The nanobody covered a surface of the bacterial toxin RelE built from several strands and the helices and loops beside them, where exposed hydrophobic side chains lay among charged ones. All structures described here, and every gain, loss or lack of effect, were computed rather than measured.

The target sequence was: MRIIAVKNLKEFWERHPQAKNSLKSWHDETKKANWNNTQDIKKRYIRADFLKNNRVIFDISGNRCRLVVEINYNFKIVFIKFIGTHKEYEEIDPEMINEY

The starting nanobody was: QVQLVESGGGSVQAGGSLRLSCAASGRTSGIDSSAWFRQAPGKERENVAVIILDDGDTYYAESVKGRFTISRDNAKNTVYLQMNSLKPEDTAVYYCAAAAYVRSGGYFYPAKTYWGQGTQVTVSS

Predicted starting complex, target first:
């Protein structure tokens, strides 16, 4: 998959070093992956949540971090939409999350 | 807040060409990608082309590869779709889209997709 806005992951793990290894692992696995549908993701990421408009929520680092992406399966692109702690995720505008 | 305005739509005979423009205004500095979509009557909206603004990489639907070219003029905040060798099957309303993220309080909010109002393209045989 092509991953967009990877700099946002790097900025986050610089502030949250304990999430670095888990996020780098997710990045490296996803870069090599060839996801065609949500079932391909669910096989590896059993706790992932699937939203409308091809959005996926990953629980990272034992559910301490939330990673929200949008996936274009036809073009094999993963857009990073949000990365934050569980608390930061709870504080974002739900309307911003649900618009996609 | 990003406003997108499409132009350059119209009617053309099969085999002809059109160039669509999408001018962005407002907070354009947060845009990380732009795209063109189309929707024919009774069909689902289709992503036709994507451009990634960091490196200029482009992606195309199989139905338009080799005929359509997405490009950007960074100085004008304008994205183009050059449509060549047009077919009746290309008849649709064409929408430009831009994805932008919002930063607030040290967070990256979910990137919002902004849409233009659409421009009609009609290809007659």
């Amino acid at each position: 998959m092509r991953i967009i806005a990877v700099k946002n992951l790097k900025e986050f793990w610089e502030r949250h070093p304990q999430a670095k290894n888990s996020l780098k692992s997710w990045h490296d696995e996803t870069k090599k992956a060839n996801w065609n549908n949500t079932q391909d993701i669910k096989k590896r990421y059993i706790r992932a949540d699937f939203l409308k408009n091809n959005r996926v929520i990953f629980d990272i680092s034992g559910n301490r971090c939330r990673l929200v992406v949008e996936i274009n399966y036809n073009f094999k692109i993963v857009f990073i939409k949000f990365i934050g702690t569980h608390k930061e995720y709870e504080e974002i505008d739900p309307e911003m999350i649900n618009e996609y | 807040q990003v406003q997108l305005v499409e132009s350059g739509g119209g009617s053309v005979q099969a085999g002809g060409s059109l160039r669509l423009s999408c001018a962005a205004s407002g907070r354009t500095s947060g845009i990380d990608s732009s795209a063109w979509f189309r929707q024919a009557p009774g069909k689902e909206r289709e992503n036709v082309a994507v451009i990634i603004l960091d490196d200029g990489d482009t992606y195309y639907a199989e139905s338009v590869k080799g005929r359509f070219t997405i490009s950007r003029d960074n100085a004008k905040n304008t994205v183009y779709l050059q449509m060549n060798s047009l077919k009746p099957e290309d008849t649709a309303v064409y929408y430009c889209a831009a994805a932008a993220y919002v930063r607030s309080g040290g967070y990256f909010y979910p990137a919002k997709t902004y849409w233009g109002q659409g421009t009609q393209v009609t290809v007659s045989s």

Residues were numbered sequentially along each chain, without an antibody scheme. At the outset, D55, D57 and Y59 of the binder's CDR2 surrounded target R2, and nearby residues packed against target F75. CDR3 reached from target N8 and E11 across K81 and F82 to the C-terminus. Each variant was made from the current lead and compared with it.

The first variant, D55I with Y109K, was checked in silico and looked like a severe downgrade. Binder D55 had formed a salt bridge with target R2, whereas Y109 had only grazed target K81 and M96. The variant could not be placed reliably. Loss of the charge pair was a plausible cause, but the two changes could not be separated.

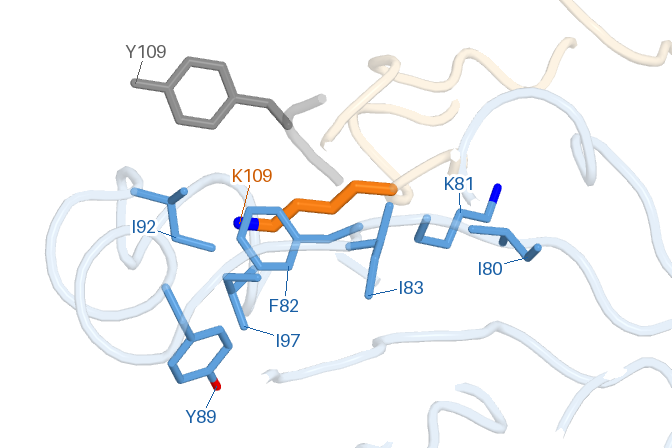
Y109K overlaid on the earlier pose near target K81, F82 and I92, with the old side chain gray, the new one orange and target residues blue. Dashes in these pictures mark polar contacts in a single prediction; the description keeps to bonds found in a majority of the models.

With D55K alone, the binder was expected to bind far less tightly. No dependable pose emerged. The change put a positive side chain where aspartate had paired with target R2, presumably turning attraction into repulsion.

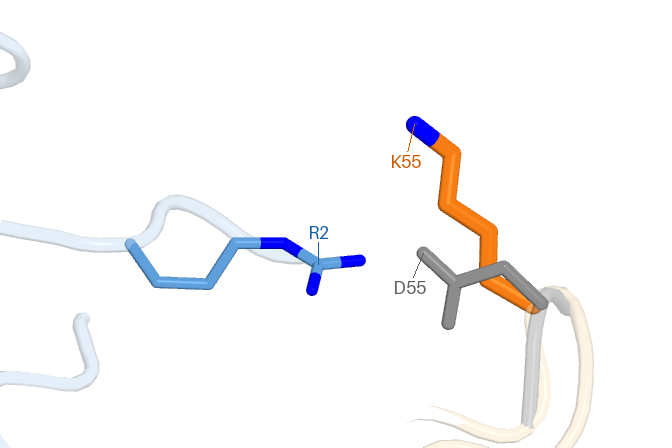
D55K overlaid on the earlier pose beside target R2.

Modelled binding moved downward after D57N and G106S. Binder D57 had made a second salt bridge to target R2, and G106 had brushed target R15. The variant's placement was uncertain, and either the lost charge or the lost flexibility of glycine could have been responsible.

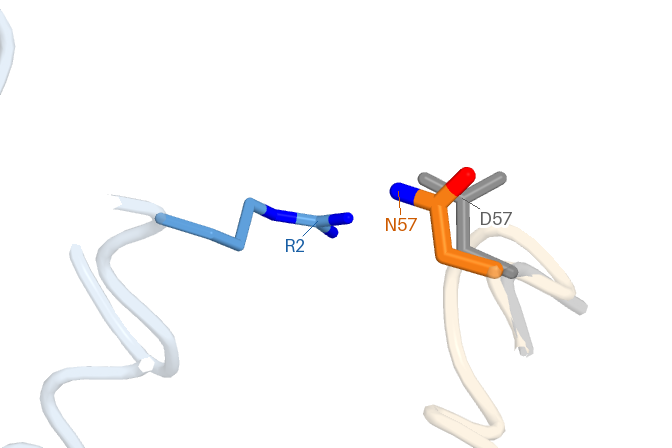
D57N overlaid on the earlier pose beside target R2.

Engineering in A111G was predicted to give RelE a looser partner. Binder A111 had rested against target K81 and shared a backbone hydrogen bond with it, while the variant had no well-defined pose. Glycine can make the same bond, so the cost probably lay in the missing methyl group or a more mobile loop.

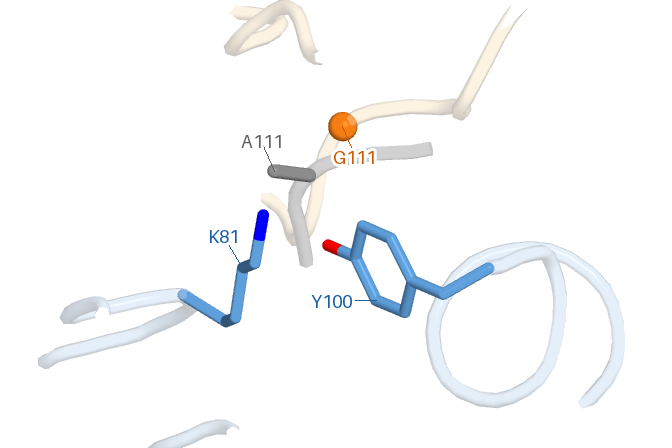
A111G with target K81 and Y100.

Examined in silico, P110I looked like an upgrade and replaced the starting design as the current lead. Proline had touched target F82, I92, M96 and I97, and isoleucine kept only I92. Meanwhile, binder F108 gained packing on target F82 and E88, the backbone of binder Y107 bonded to target R15, and binder R103 and F108 lost target E11. Removing proline's constraint may have let CDR3 settle differently while keeping a nonpolar side chain on a nonpolar patch.

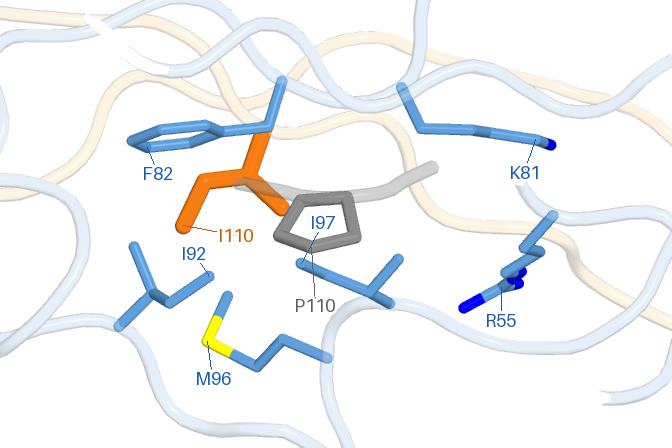
P110I among target F82, I92, M96 and I97.

With Y107G, the binder was expected to bind about as tightly, and the change was not kept. A backbone hydrogen bond to target R15 gave way to a glancing contact, suggesting that neither that bond nor the ring contributed much.

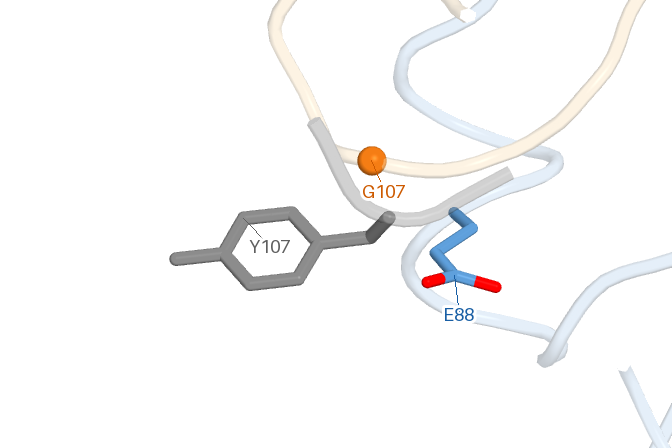
Y107G near target E88.

After Y59L, computed binding moved sharply downward. The binder's tyrosine had hydrogen-bonded to target R2 while lying against R2, F75 and I77, and the leucine variant could not be confidently positioned. Leucine lacks both the hydroxyl and the flat ring, and probably could not serve the polar and hydrophobic sides of this site together.

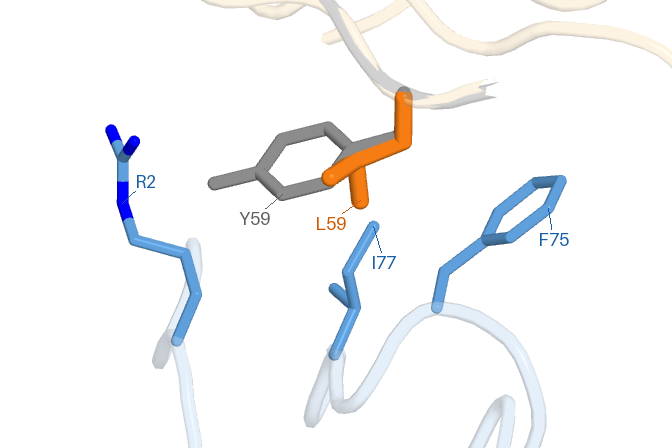
Y59L overlaid on the earlier pose with target R2, F75 and I77.

A binder carrying D55N and F108L was predicted to be a much looser partner. The changes removed the charge facing target R2 and the ring lying on target F82, E88 and I92, leaving no trustworthy pose. The result agreed with earlier losses at D55, although the leucine might have shared the blame.

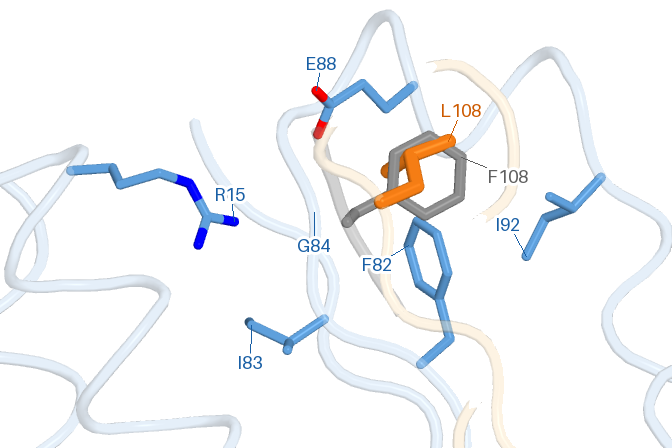
F108L near target F82, E88 and I92.

F108Y and T113W, checked together in silico, looked like an improvement, and both entered the current lead. Binder Y108 kept the contacts of phenylalanine. T113 had hydrogen-bonded to target K81, N98 and E99 and packed against E99 and Y100. Tryptophan instead bonded to target E70 and lay against F79 and Y100, as suits a broad ring with a hydrogen-bond donor. Elsewhere, binder A111 gained a backbone hydrogen bond to target K81, while binder A35 and A99 lost target Y100.

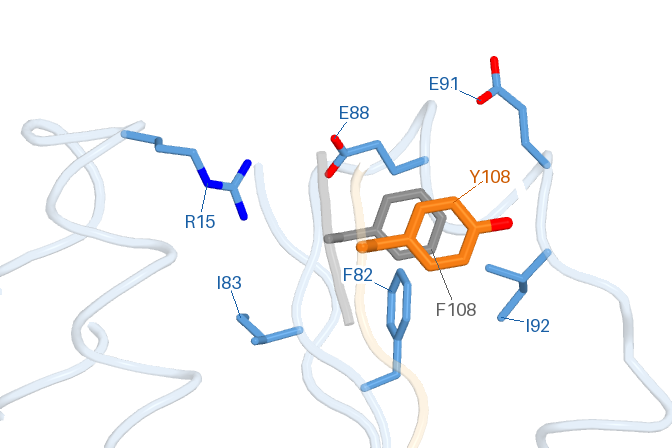
F108Y near target F82, E88, E91 and I92.

With the reversion Y108F, the binder was expected to bind much as before, so tyrosine stayed. Both rings contacted target F82, E88 and I92, and binder R45 picked up target Y100. The hydroxyl thus appeared dispensable, which pointed to T113W as the source of the preceding gain.

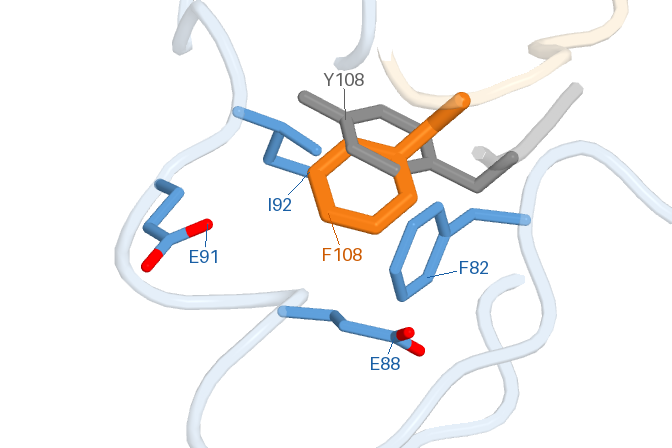
Y108F near target F82, E88, E91 and I92.

When D55K was made in the current lead, modelled binding moved downward. Lysine found no stable partner in place of the salt bridge to target R2, and binder I52 also lost its packing on that arginine. This again suggested that the site favored a negative charge.

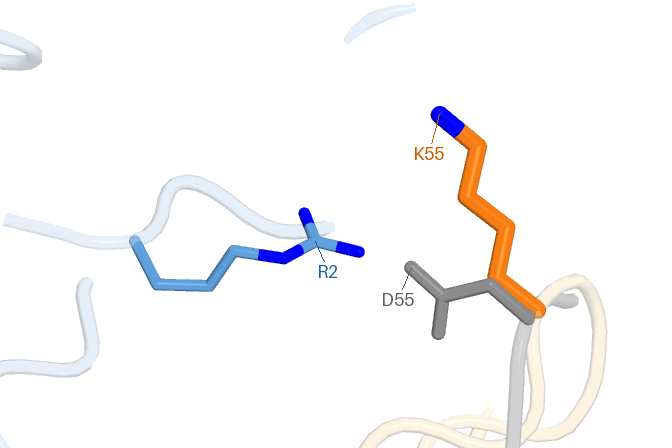
D55K beside target R2.

Introducing K112Y was predicted to leave RelE with an essentially unchanged partner, and it was not retained. Lysine had only skimmed target K81 and E99. Tyrosine packed against target M96 and Y100, but binder W113 lost its own contact with Y100, so the effects may have cancelled.

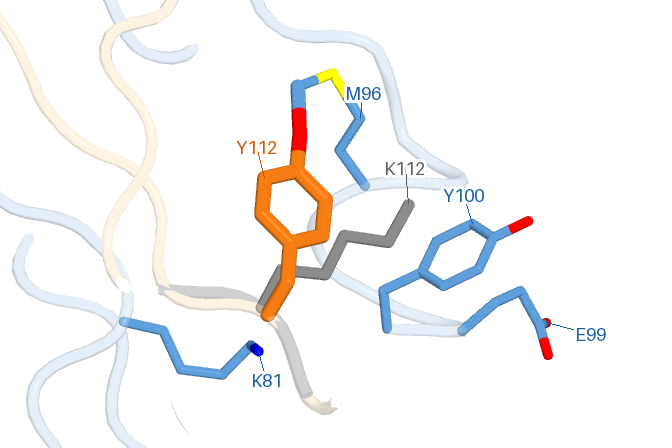
K112Y with target K81, M96, E99 and Y100.

In silico, the CDR1 change D32I looked like an upgrade, and it was carried forward. Aspartate had formed a salt bridge with target K7, whereas isoleucine lay against target F79. Binder V50 lost its contact with target I77. Covering an aromatic surface was apparently worth more here than a charge pair, for which water can compete.

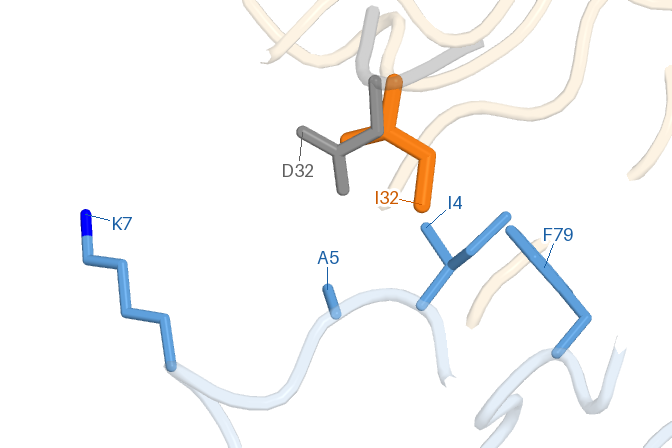
D32I near target I4, A5, K7 and F79.

With D55S and K112Y, the binder was expected to bind less tightly. Serine reduced the salt bridge with target R2 to a hydrogen bond, and binder I52 lost that arginine again. In the current lead, K112 already packed on target M96 and Y100, as tyrosine did. Since K112Y had earlier been neutral, D55S was the likelier cause.

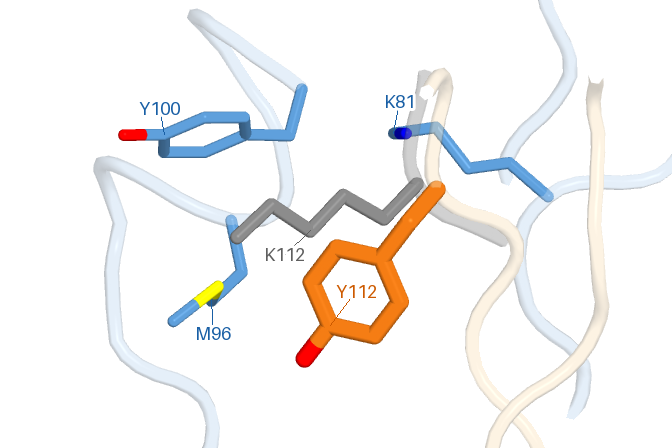
K112Y with target K81, M96 and Y100.

Computed binding moved upward after K112R, which joined the current lead. Arginine lay against target M96 and Y100 just as lysine had, so the contacts did not explain the gain. Its flat guanidinium group may simply have fitted these side chains better.

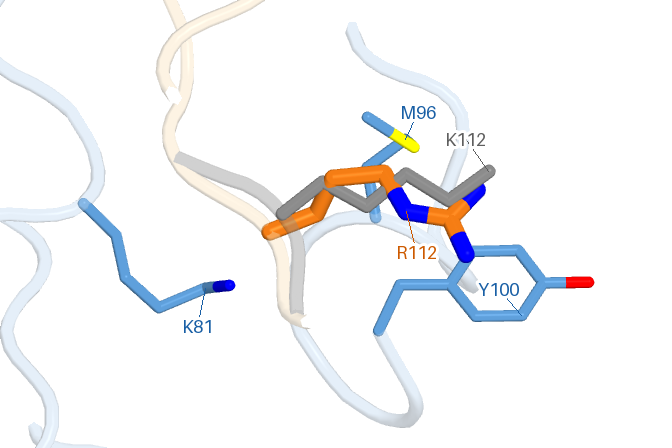
K112R with target K81, M96 and Y100.

Once D57N was engineered in, the binder was predicted to be much the same partner, and aspartate was kept. The salt bridge to target R2 dwindled to a marginal contact. Binder I52 shifted from target R2 to F79, binder Y59 lost its hydrogen bond to R2, and binder A61 left target F75. The charge at position 57 therefore seemed dispensable here, and the earlier loss with D57N and G106S may have reflected the serine or the different background.

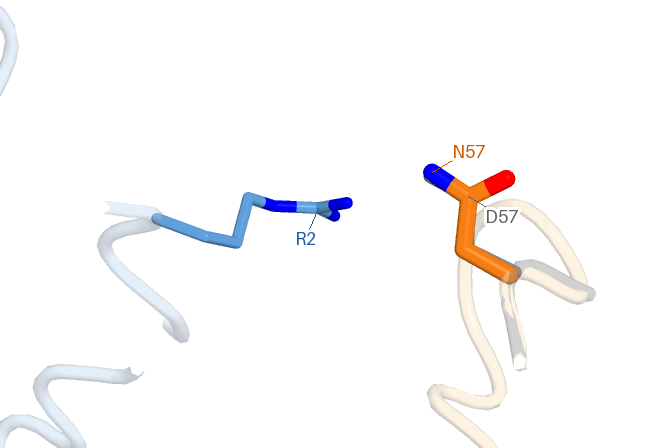
D57N beside target R2.

The best design overall carried D32I, F108Y, P110I, K112R and T113W. It had a confidently modelled interface and was predicted to bind far better than the starting nanobody.

Its sequence was: QVQLVESGGGSVQAGGSLRLSCAASGRTSGIISSAWFRQAPGKERENVAVIILDDGDTYYAESVKGRFTISRDNAKNTVYLQMNSLKPEDTAVYYCAAAAYVRSGGYYYIARWYWGQGTQVTVSS

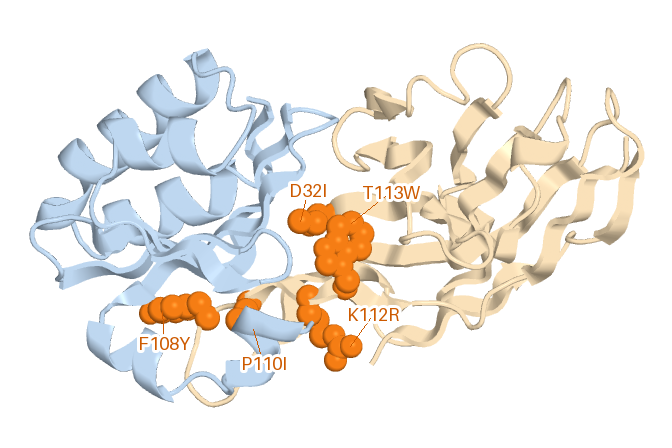
The whole final complex, with RelE pale blue, the nanobody pale orange and side chains that differ from the start as orange spheres.

Taken together, the predictions favored a binder that held RelE in two regions. In CDR2, they called for aspartate at position 55, paired with target R2, and tyrosine at 59, spanning target R2, F75 and I77. In CDR3, they favored isoleucine at 110 on the hydrophobic patch around target I92, alanine at 111 against target K81, arginine at 112 on target M96 and Y100, and tryptophan at 113 reaching target E70 and F79. A nonpolar residue at binder position 32 also helped, although S33 was the CDR1 residue touching target F79 in the final model. Binder position 107 tolerated glycine, 108 accepted phenylalanine or tyrosine, and 57 accepted asparagine in the final background. The changes to avoid were a positive residue at 55, and probably a neutral one too, an aliphatic replacement for Y59, and glycine at 111.